# Fitting a minibinder to an archaeal nitroreductase domain

A lone tyrosine stands among the arginines of a site on an archaeal nitroreductase domain-containing protein, our target. A 77-residue minibinder meets this surface with three helices, a strand and a long tail. All structures and binding effects described here are computed, and none has been measured.

Target: MSGVRVIMPSEMALLDGINSLRSVRKFKPDPITDDKLKTVLESASKAASGSNTQPWEFVVVRDAKLKARLKEPMLRTWLARLAGSTGMSPRMRDVYDEATEMLRNTETVPIIIYCCVDLSRVGKSEEVRYASIYPAVQNLMLAAHALGLATCLTVHGSTPTRGEPEVKKILGVPEHVKVACLVYIGYPAVRLGHPKRKPIEKFVHNDRW

Starting binder: SEKLKKEVRKQAKEAEEELENMPVEEAEEILEAVQALQKKIKGIATLTFPSSKGVIKIPVVGEELADEYEDPDDAFN

Predicted complex (target, then binder):
Amino acid sequence: MSGVRVIMPSEMALLDGINSLRSVRKFKPDPITDDKLKTVLESASKAASGSNTQPWEFVVVRDAKLKARLKEPMLRTWLARLAGSTGMSPRMRDVYDEATEMLRNTETVPIIIYCCVDLSRVGKSEEVRYASIYPAVQNLMLAAHALGLATCLTVHGSTPTRGEPEVKKILGVPEHVKVACLVYIGYPAVRLGHPKRKPIEKFVHNDRW
Amino acid sequence: SEKLKKEVRKQAKEAEEELENMPVEEAEEILEAVQALQKKIKGIATLTFPSSKGVIKIPVVGEELADEYEDPDDAFN
Repeated sequence: MSGVRVIMPSEMALLDGINSLRSVRKFKPDPITDDKLKTVLESASKAASGSNTQPWEFVVVRDAKLKARLKEPMLRTWLARLAGSTGMSPRMRDVYDEATEMLRNTETVPIIIYCCVDLSRVGKSEEVRYASIYPAVQNLMLAAHALGLATCLTVHGSTPTRGEPEVKKILGVPEHVKVACLVYIGYPAVRLGHPKRKPIEKFVHNDRW
Repeated sequence: SEKLKKEVRKQAKEAEEELENMPVEEAEEILEAVQALQKKIKGIATLTFPSSKGVIKIPVVGEELADEYEDPDDAFN
């Protein structure tokens, strides 16, 4: 009997969640309850961080007029990257079209979470603080998935070339805080199969390269 | 050649930097023209657009060569 793991009713098994998580770019308009959002954000905060600094700051955007304002700098810079891309392969065209359409309809996505990093602590590594954001964001997406929600991680609104200065101005994000990424979140309007990934021998190197 | 691929990537980066400051409507028109040309050509061509400060030159790689060049990596899957 020792070592038996108890799985609570209605909970998704951890490996089932990891194996079935997909980026979803089409959402139902149904609102997300405050209780579900709290669970998702608390789960994000359980991630490891460098020296336990917990440098994440989340800006949760529900207001449709605010989403419409945020859309412009993100859409403009995304279109520039698409037009400047020399390798827009036919294989990826559907994904790019879905991303563009989701971005054109930014205000209809129930919630956008801007995942930010606080760089105010003098003497702490910026690289490690940025690195600390993504384990938290992965926890966020897995928790949402377990609650029947869907997510899409993107770097729209990060970095100067993706509209960060304008996004920060619209949201009132202080200078010492940077936008690392954002997550679109809502109930899925589509059902997707499991993601395809490379077989492990393509990316695992035993002892040496 | 790898020298040609490197030069094309450099020109694409420069074009992206100019395009990101344009209004959305203008960027959409340019994107449509780029995509249309990409479907028609077998090699590499350049689209030229007027701008307030001269011209913008956008390298376009035909679909048959697209796998030899990099996609934008912003769309997570």

That tyrosine is the target's Y96. Each variant mutates the parent, meaning the best binder so far, and its mutations carry forward only if it becomes the new parent.

## 1. A12Q

A12, in the binder's first helix, grazes target G84 and T86. Judged against the parent, A12Q confers essentially no change in predicted binding. Glutamine rests against target G84 and S85, but binder V8 and Y69 let go of T86, so gains and losses may cancel.

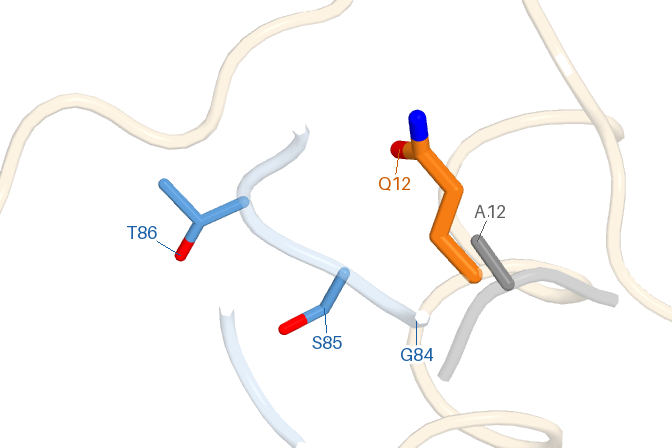
A12Q, with the old side chain gray, the new one orange, and target G84, S85 and T86 blue. Each close-up shows one of several predicted models, with close polar atoms joined by dashes; the description keeps to bonds found in a majority of the models.

## 2. D73L

In the binder's tail, D73 only brushes target R162. As a result of D73L, predicted affinity increases, making this the new parent. Leucine settles against target R81 and Y96. An aromatic ring and an arginine's hydrocarbon stem plausibly offer more to a nonpolar side chain than to a poorly paired acid.

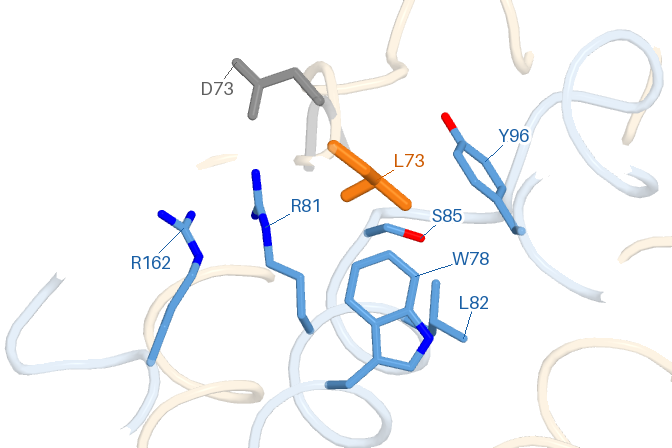
D73L with target R81, Y96 and R162.

## 3. E70F

Tail residue E70 hydrogen-bonds to target S89 and Y96 and forms a salt bridge with R91. The E70F form is predicted to perform on a par with the parent, which stays. Phenylalanine leans on target M92, perhaps making up for the lost polar bonds.

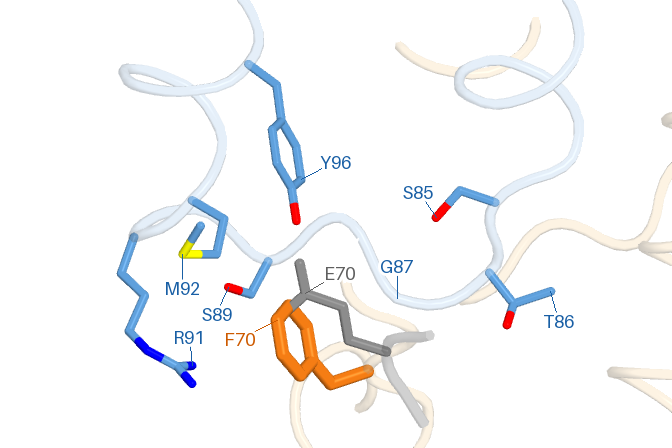
E70F with target S89, R91, M92 and Y96.

## 4. V61N

V61, on the binder's second strand, sits against target T86, and their backbones share a hydrogen bond. V61N confers greatly diminished predicted binding. No reliable bound arrangement emerges, so the new contacts are unknown. Asparagine is polar and less suited to strands than valine, which may undermine the pairing.

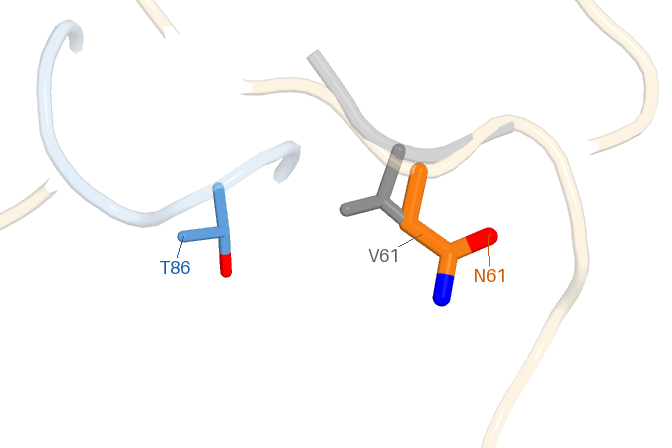
V61N laid onto the parent's pose, beside target T86.

## 5. E28R

From the binder's second helix, E28 touches target L79 and pairs with R104. With E28R, modelled affinity falls sharply. The binder can no longer be placed with confidence, but a likely cause is that a salt bridge gives way to repulsion between two arginines.

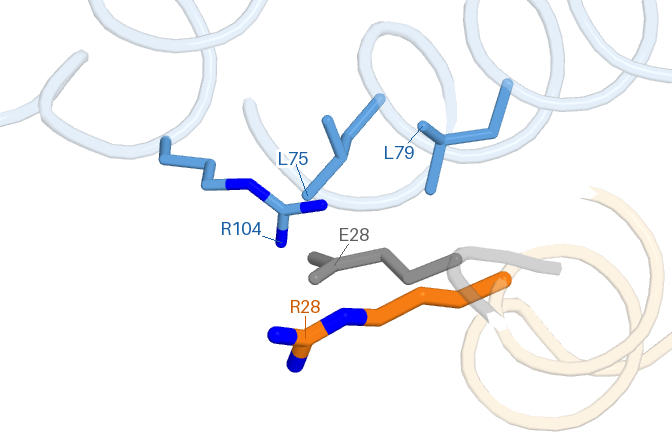
E28R with target L75, L79 and R104.

## 6. V24W

V24, in the same helix, nestles against target L75 and R76. The V24W form is predicted to perform worse than the parent. Tryptophan keeps both contacts and reaches target L79, while binder E28 loses its contact there. The large ring may crowd its neighbor.

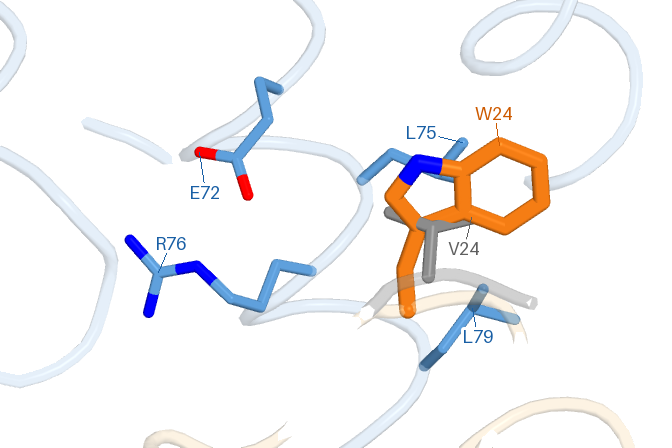
V24W with target E72, L75, R76 and L79.

## 7. E20A

E20, in the binder's first helix, touches target T77 and hydrogen-bonds to R76 through its own backbone. E20A confers improved predicted binding and is carried forward. Alanine keeps the backbone bond and adds no contacts, so the gain may come from its small size or its strong preference for helices.

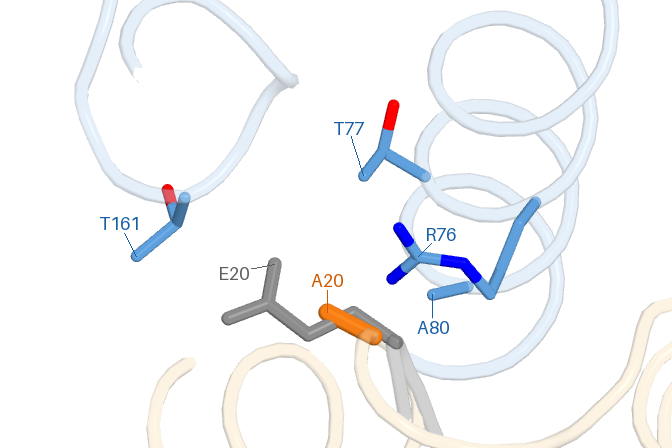
E20A with target R76, T77 and T161.

## 8. D67A

In the binder's third helix, D67 makes a hydrogen bond with target S89 and a salt bridge with R91. As a result of D67A, computed affinity decreases. Alanine finds no lasting partner, and binder E70 loses its bond to target Y96. The acid probably helps organize this polar network.

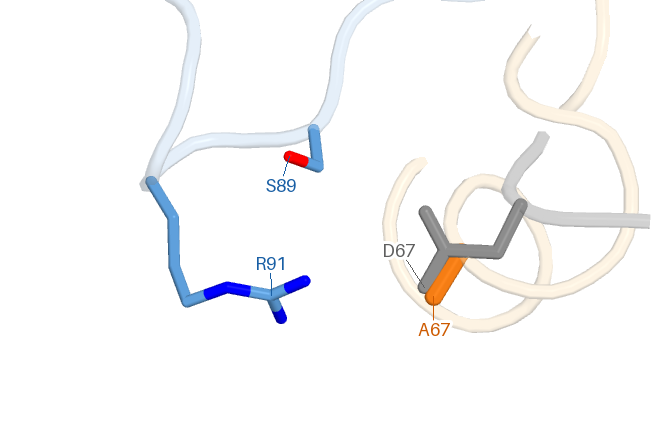
D67A with target S89 and R91.

## 9. A20M and E63K

The backbone of binder A20 bonds to target R76, while E63, in the third helix, touches target P90 and pairs with R93. The double mutant is expected to perform worse than the parent. Methionine keeps the backbone bond and reaches target T161, whereas lysine loses the salt bridge and only skims P90. Charge reversal is a plausible cause, but neither mutation is tested alone.

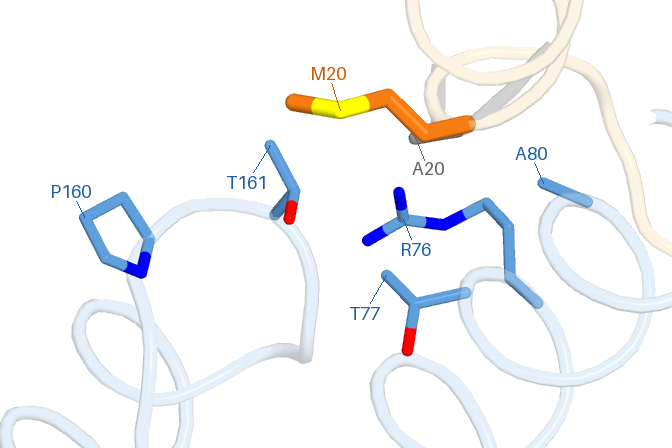
A20M with target R76, T77 and T161.

## 10. D67E and Y69H

Binder D67 engages target S89 and R91, and nearby Y69 offers a backbone hydrogen bond to target T86. Together, D67E and Y69H confer much weaker predicted binding. Both new residues make only glancing contacts, including target G87 and M92. Binder E68 now pairs with R91 in place of D67 and E70. This suggests a costly rearrangement, though the variant cannot divide the blame.

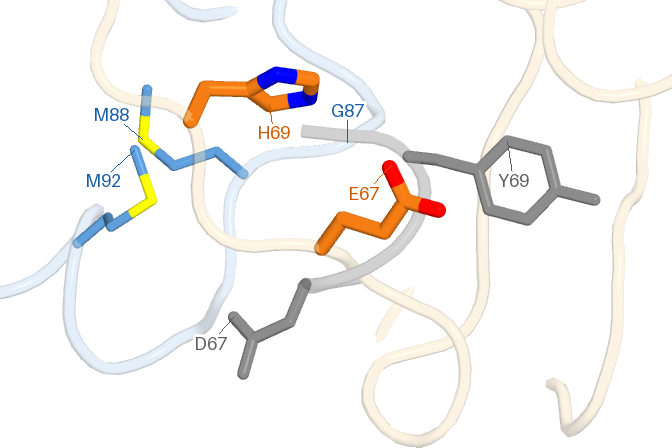
D67E and Y69H with target G87, M88 and M92, the parent laid onto the new pose.

## 11. E16D

E16, in the binder's first helix, lies against target A80 and R81 and forms salt bridges with R81 and R162. With E16D, predicted affinity decreases. Aspartate hydrogen-bonds to the R81 backbone but makes neither bridge. It has the same charge and one carbon fewer, so reach appears to matter.

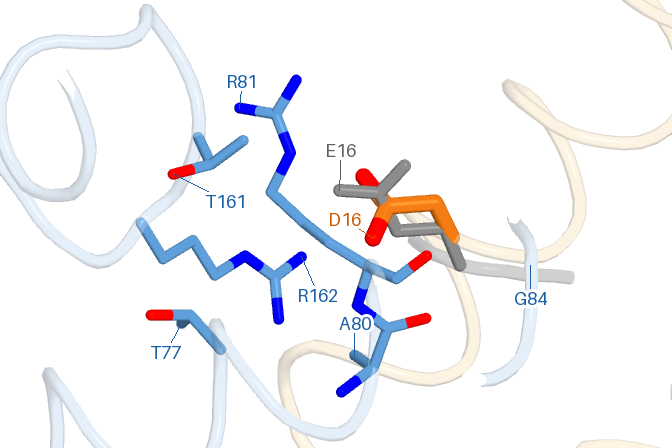
E16D with target A80, R81 and R162.

## 12. P59Q

P59, on the binder's second strand, has only faint contact with target S85 and T86. The P59Q form performs worse than the parent in the prediction. Glutamine is just as peripheral, so local contacts do not explain the result. The effect may be indirect, since binder E16 loses its bridge to target R162, among other shifts.

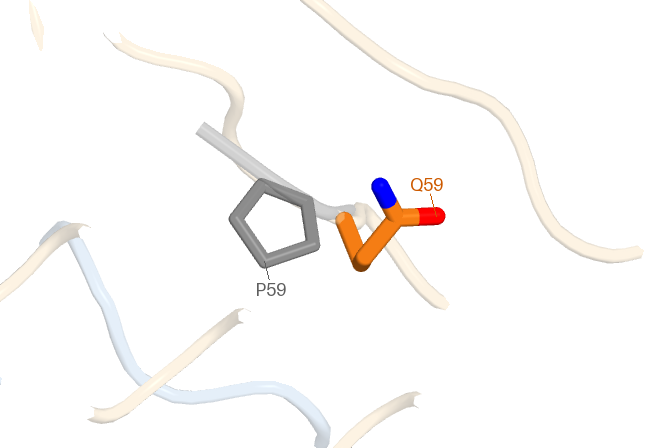
P59Q in close-up.

## 13. L19H

L19, in the binder's first helix, covers target A80 and A83. Judged against the parent, L19H confers diminished predicted binding. Histidine retains only A80. The two alanines present methyl groups, which probably suit leucine better than a polar ring.

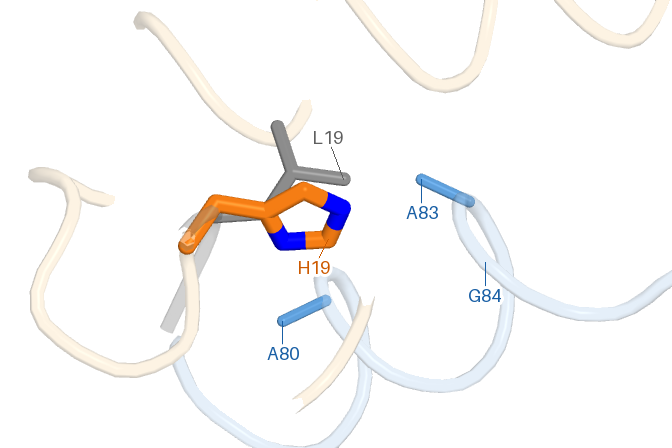
L19H with target A80, A83 and G84.

## 14. M22L and I30A

M22, in a binder loop, lightly touches target R76, and I30, in the second helix, grazes target A83. As a result of M22L and I30A, predicted affinity increases greatly, and both pass into the new parent.

The new side chains remain on the fringe. Binder V24 gains a contact with target E72, while E16 loses its bridge to target R81, and this hardly explains so large a gain. The binder's own packing may improve, but neither mutation can be credited separately.

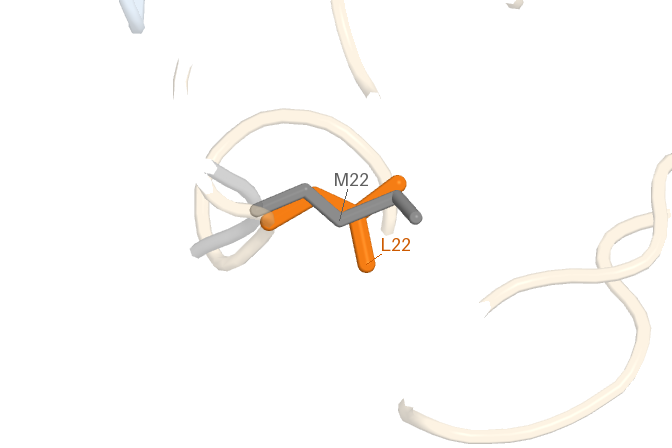
M22L in close-up.

## 15. E16P

In this parent, E16 still lies against target A80 and R81 and pairs with R162. The E16P form is predicted to perform far worse. Proline touches target R81 and G84 but cannot form a salt bridge. It also lacks the backbone hydrogen a helix relies on, which may be why it costs more than aspartate.

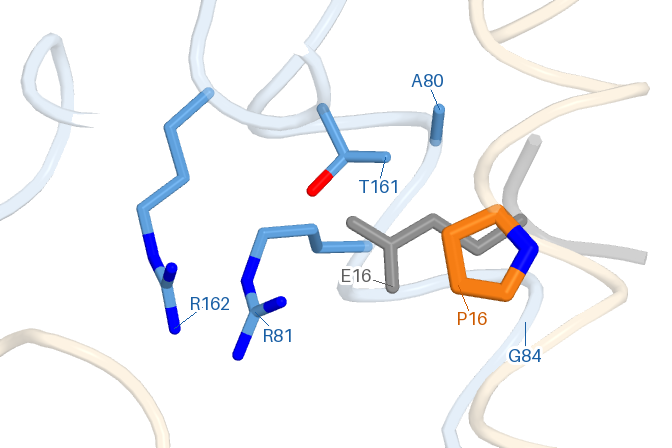
E16P with target A80, R81, G84 and R162.

## 16. Y69H

Binder Y69 now only brushes target T86. On its own, Y69H confers diminished predicted binding. Histidine makes the same slight contact, but the tail shifts: F76 gains contacts, while D74 loses its bond to target T154 and A75 leaves target Y96. Y69H may therefore share the blame in variant 10, although the parents differ.

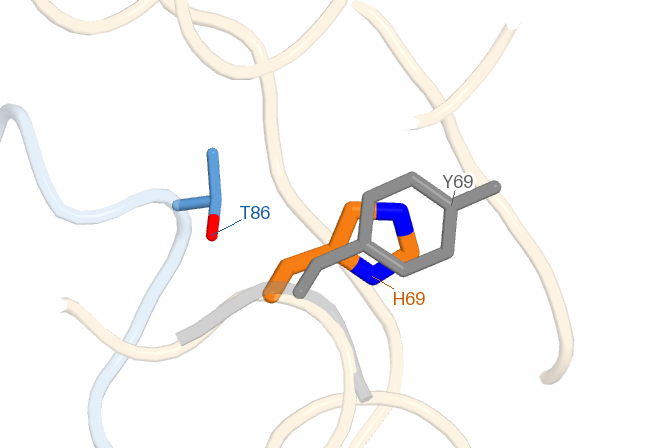
Y69H beside target T86.

## What this target wants from a binder

The best design is variant 14, which carries E20A, M22L, I30A and D73L. It is predicted to bind far better than the start, with a confidently modelled interface.

Final binder: SEKLKKEVRKQAKEAEEELANLPVEEAEEALEAVQALQKKIKGIATLTFPSSKGVIKIPVVGEELADEYEDPLDAFN

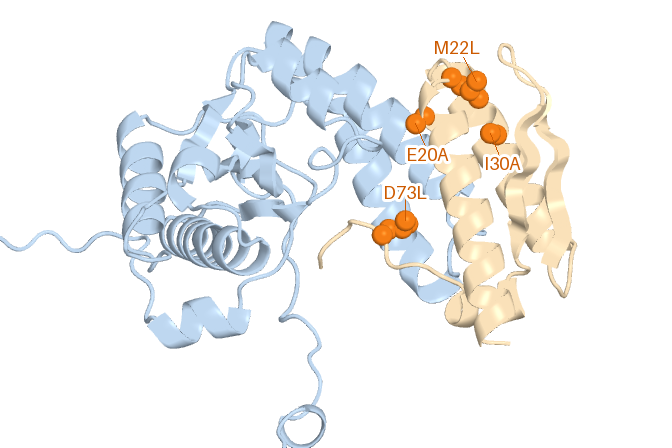
The final complex, with the target pale blue, the binder pale orange, and side chains that differ from the start as orange spheres.

The predictions favor acids that reach the target's arginines: binder E16 for R162, E28 for R104, D67 for R91 and, less certainly, E63 for R93. They also favor moderately sized nonpolar side chains, with binder L19 on target A80 and A83, V24 on L75 and R76, V61 on T86, and L73 on R81 and Y96. Binder residues 74 to 77 extend the interface, though no variant tests them.

Elsewhere in the binder, the predictions prefer alanine at 20, the L22 and A30 pair, and keeping P59 and Y69 despite their slight contacts. Positions 12 and 70 tolerate the replacements tried. The changes they disfavor are reversing, removing or shortening the key acids, putting polar residues at 19 or 61, a bulky ring at 24, and proline at 16.